How does a small helical protein hold on to a surface that is partly oily and partly polar? The target, a cyanobacterial protein annotated as containing a putative restriction endonuclease domain, offers aromatic and aliphatic side chains mixed with glutamines, a serine and exposed backbone. Covering the oily groups pays, but burying a polar group without a partner has a cost.

Target sequence: MTIATYKWTIDRYHQAIDSGIFDGQNLELLRGDLILMPPEGEPHVYFSDRTAQILRGLLLGQAQVRESRPVTLPNGSEPQPDLAIVQPLDTVYLEHHPYPENILWLVEYSYTTLKYDLGDKQIVYAQSEIPEYWVVNLQDLQLTVFRDPSPSGYRTVNNFQDGNISPLAFPSISIEVRRLFEVNRSS

Starting binder: SDEEDDRAMFALLYEAGFILFRLLNGGKKAGEYSDEQLSSFRAEFMRHWRTVLAKRRAKRAAARAQ

The binder's first helix makes most of the contacts, and its second lies against the target around I21. Each variant is compared with the template, the best design so far. Nothing here is measured: all structures and effects on binding are computed.

Q: What does L24Q do in the binder's first helix?

A: It is predicted to leave binding about the same. Leucine packs against the target's Q25 and L36, whereas glutamine hydrogen-bonds to Q25. The trade seems even, and the template keeps leucine.

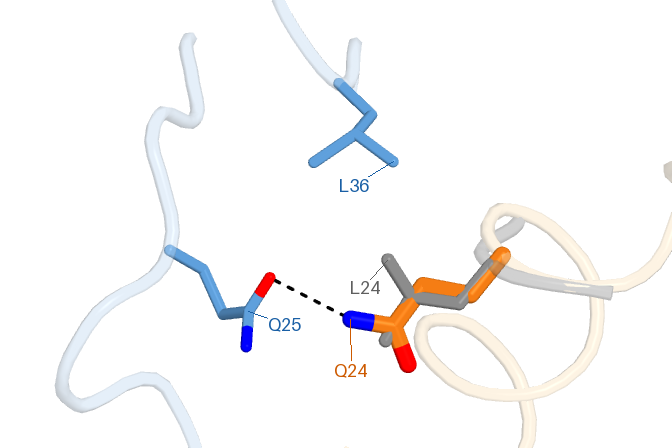
L24Q beside target Q25 and L36, with the old side chain gray, the new one orange and target residues blue. In every panel, a dashed line is a polar contact in that particular model; the text counts only contacts that most of the models share.

Q: How does G17S, in the same helix, fare?

A: Predicted binding weakens sharply. Glycine only grazes the target's I21, and with serine the binder has no reliable placement. The close approach of the two proteins may leave no room for a side chain.

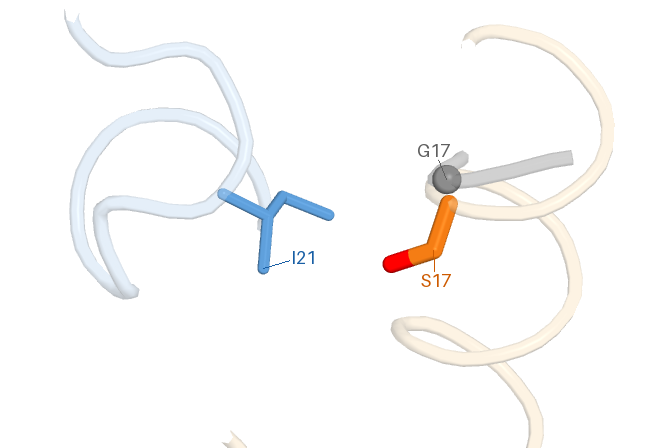
G17S next to target I21.

Q: What about V52L in the second helix?

A: This mutation is predicted to weaken binding. Both residues just brush the target's S19, so the extra carbon adds no grip. Meanwhile, binder L12 loses target A16 and binder L20 loses target F22, hinting at a shift in the first helix.

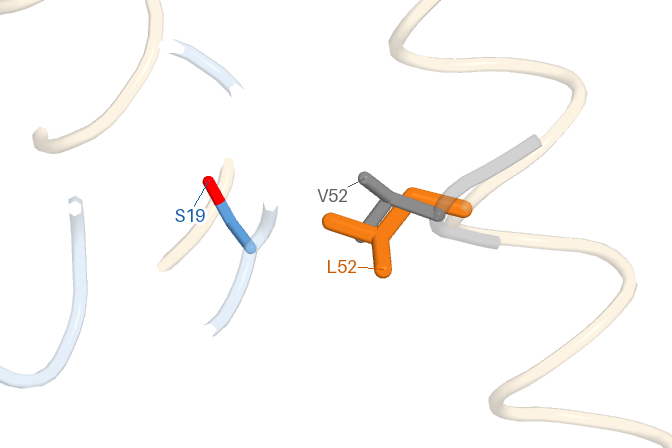
V52L near target S19.

Q: Does I19L, which moves a branch point, change anything?

A: Predicted binding hardly moves. The binder's isoleucine rests on target Y6 and W8, and leucine on W8 and L34. One hydrophobic contact replaces another, and isoleucine stays.

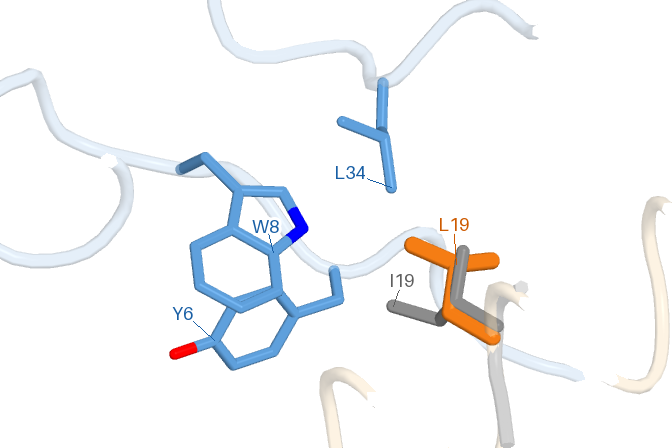
I19L among target Y6, W8 and L34.

Q: What happens with A16Y, midway along the binder's first helix?

A: It is predicted to weaken binding severely. Alanine sits against the target's W8 and F22, while the tyrosine variant finds no dependable pose. A ring probably cannot fit where a methyl group nestles.

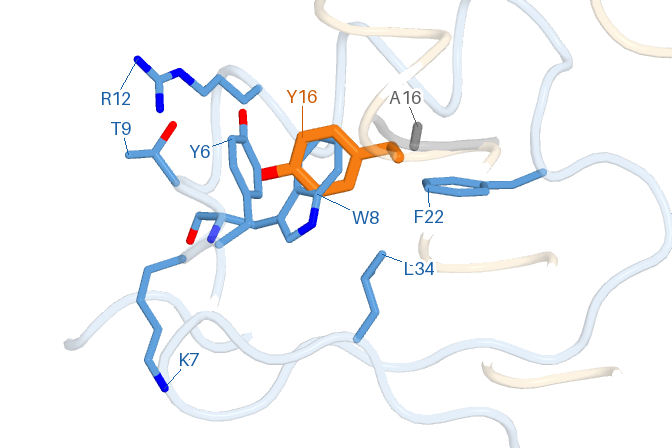
A16Y, laid onto the earlier design's pose, with target residues including W8, R12 and F22.

Q: And L13Y, one turn earlier?

A: The result is a large predicted loss of binding. Leucine covers A16 and S19 on a target helix, and with tyrosine the complex becomes uncertain. The longer, stiffer side chain may hold the helices apart.

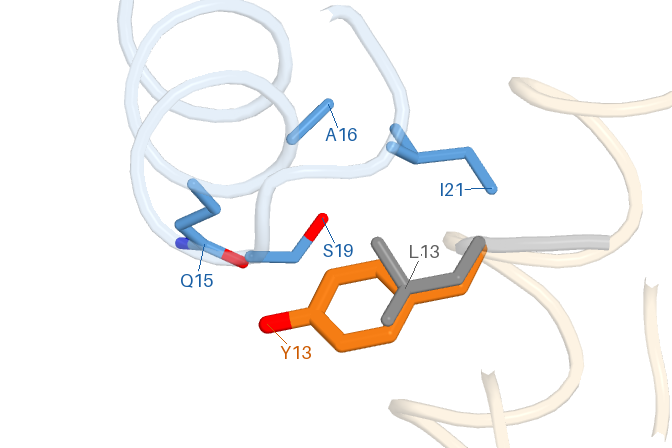
L13Y beside target Q15, A16, S19 and I21.

Q: How does the binder respond to A16V?

A: Binding is predicted to weaken greatly. Alanine's fit against target W8 and F22 gives way to no convincing pose. Even two added methyl groups seem too much, and valine is also a poorer helix former.

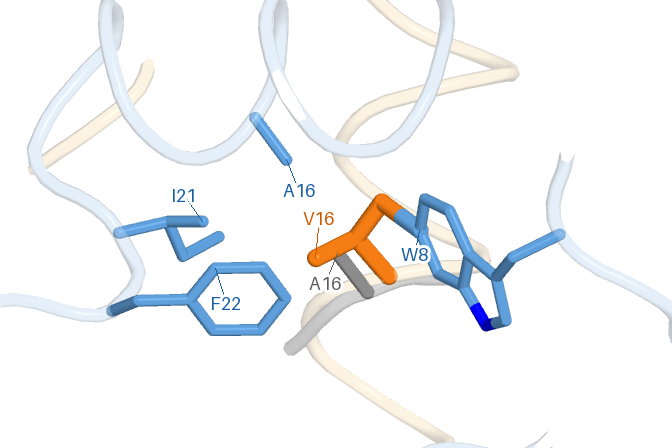
A16V with target W8, A16, I21 and F22.

Q: What does H48F do in the second helix?

A: It is predicted to strengthen binding. Histidine hydrogen-bonds to the backbone of target S19 and packs on G20 and I21. Phenylalanine gives up that bond but lies against all of this stretch, suggesting that a broad nonpolar face is worth more here. Binder L12 loses target A16, as it also does in the neutral L24Q and I19L variants. The template now carries H48F.

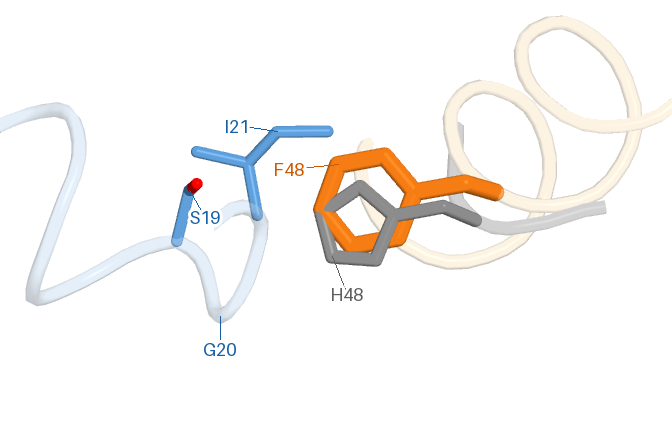
H48F against target S19, G20 and I21.

Q: Does S34P, in the binder's connecting loop, matter?

A: Binding is predicted to stay roughly level. Proline restricts the backbone, but neither residue makes lasting contact with the target. Serine remains.

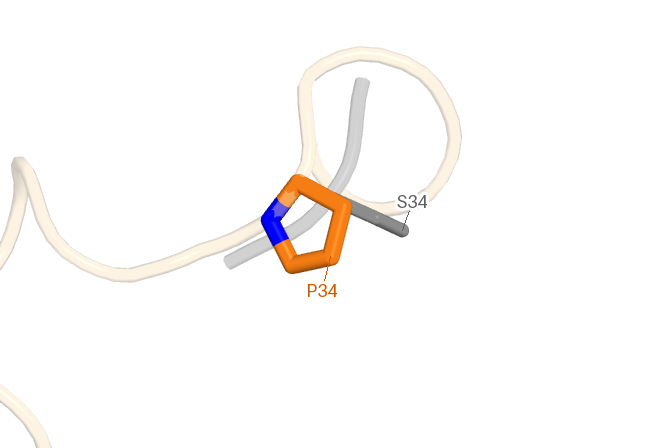
S34P, with no target residue close enough to show.

Q: What follows from F48I?

A: Predicted binding weakens steeply. Isoleucine keeps the target's I21 but loses S19 and G20, and binder A16 also loses its contact with I21. Hydrophobicity alone appears insufficient: a flat ring, whether histidine or phenylalanine, covers this loop as the branched chain does not.

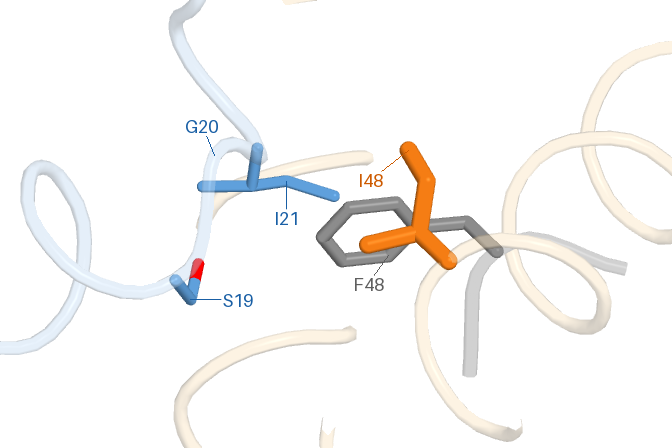
F48I beside target S19, G20 and I21.

Q: How does L24Q behave now that the binder has F48?

A: Again, little change in binding is predicted. Leucine now touches only target L36, and glutamine swaps that for a hydrogen bond to Q25. Either chemistry seems acceptable, and leucine is retained.

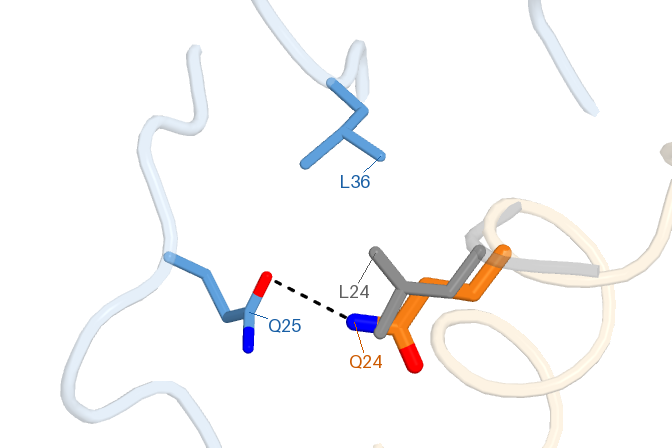
L24Q with target Q25 and L36.

Q: What comes of I19Q, which puts an amide among hydrophobic neighbors?

A: The variant is predicted to strengthen binding. Isoleucine in this template packs on target Y6, W8 and L34. Glutamine keeps them all, reaches I3 and hydrogen-bonds to W8. Its methylenes likely supply the packing while its polar tip finds a partner. I19Q joins H48F in the template.

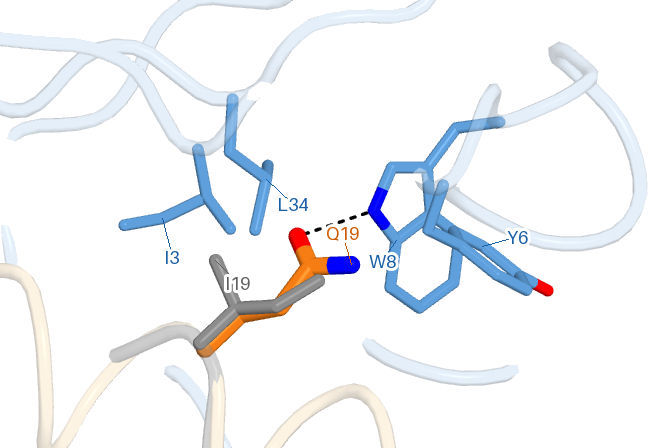
I19Q among target I3, Y6, W8 and L34.

Q: What about an amide at the binder's position 16, with A16N?

A: A major weakening of binding is predicted. Alanine now fits against target W8, I21 and F22, and asparagine leaves the binder without a trustworthy pose. Aromatic, branched and polar replacements all behave alike, which points to size as the shared problem.

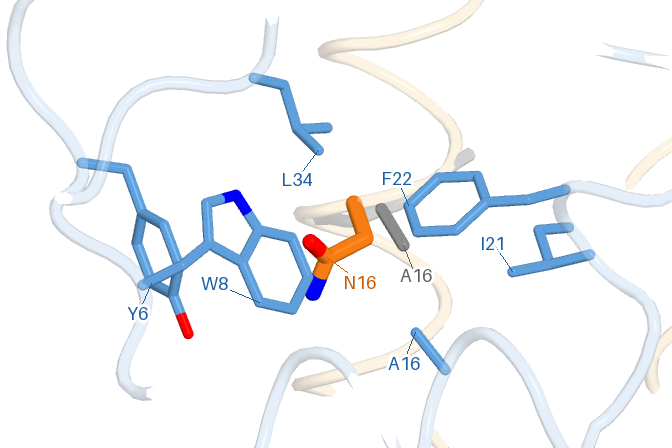
A16N, laid onto the earlier design's pose, with target residues including W8, I21 and F22.

Q: What is the effect of E15D in the first helix?

A: It is predicted to weaken binding. Both acids pack on the target's Y6, so the contacts do not explain the difference. Aspartate may offer the ring less nonpolar surface, or support the helix less well.

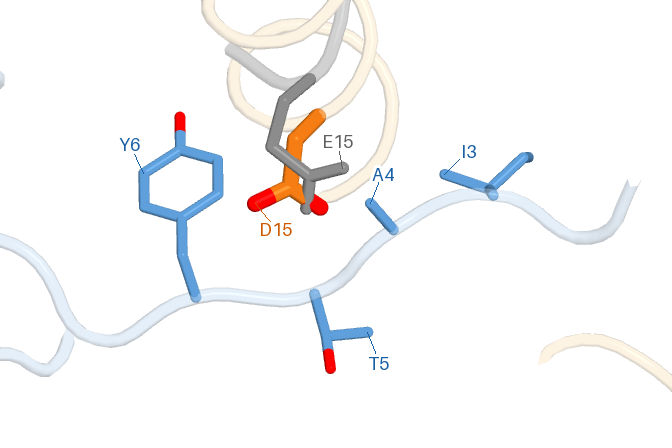
E15D near target I3, A4, T5 and Y6.

Q: How does Q19M compare with the template?

A: Predicted binding weakens. Methionine still packs on target Y6, W8 and L34, but loses I3 and the hydrogen bond to W8. Since it is similarly long and flexible, the amide looks like the source of glutamine's advantage.

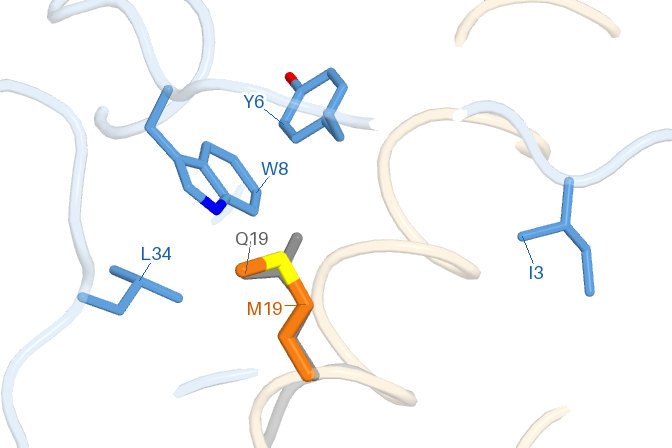
Q19M with target I3, Y6, W8 and L34.

Q: What does G31D do in the binder's loop?

A: It makes no appreciable difference to predicted binding. Glycine has no persistent target contact, and aspartate merely skims the target's M1, probably too lightly to matter. Glycine stays.

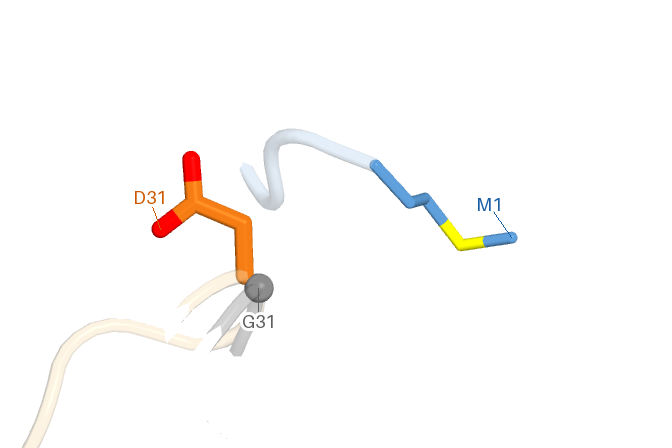
G31D near target M1.

Q: And E15L, which removes a charge?

A: Binding is predicted to hold about steady, so glutamate is kept. Leucine packs on target Y6 just as glutamate does. The charge thus seems dispensable, and aspartate's deficit more plausibly reflects its scant hydrocarbon or its weaker helix preference.

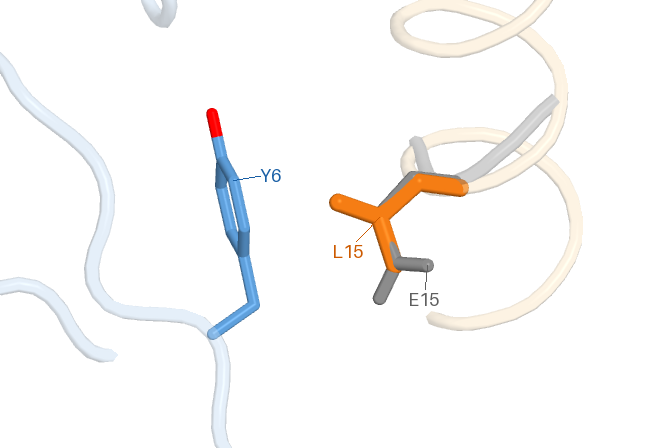
E15L against target Y6.

The best design overall carries H48F and I19Q. It is predicted to bind much more strongly than the starting binder, with a confidently modelled interface.

Final binder: SDEEDDRAMFALLYEAGFQLFRLLNGGKKAGEYSDEQLSSFRAEFMRFWRTVLAKRRAKRAAARAQ

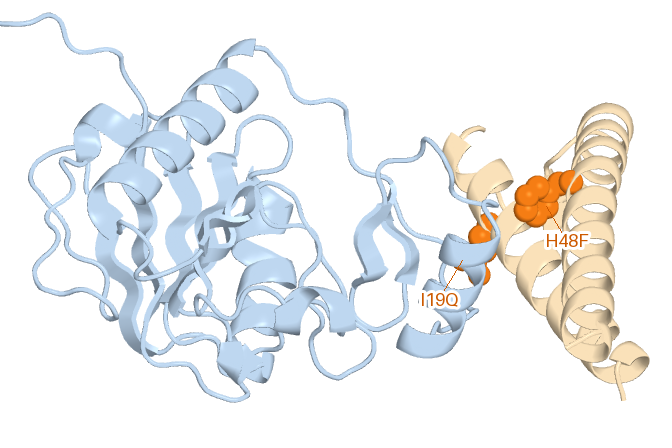
The final complex, with the target pale blue, the binder pale orange and side chains that differ from the start as orange spheres.

For this target, the predictions favor a closely fitted helix with very small residues at its center: binder A16 against target W8, I21 and F22, with binder G17 beside it. They favor glutamine at binder position 19, where it both packs and hydrogen-bonds to target W8, and phenylalanine at binder position 48, spread over target S19, G20 and I21.

Leucines supply much of the remaining contact. Binder L12 meets target W8, R12 and Q15, binder L13 covers target A16 and S19, binder L20 meets target F22 and Q25, and binder L23 reaches the target's N-terminus and L36. Binder F45 adds a ring against target I21. Of these positions, only 13 is tested by mutation.

There is latitude elsewhere on the binder: glutamate or leucine at 15, leucine or glutamine at 24, and the loop substitutions at 31 and 34. The predictions argue most strongly against enlarging positions 16 or 17, tyrosine at 13 and isoleucine at 48, and also against aspartate at 15, methionine in place of glutamine at 19 and leucine at 52.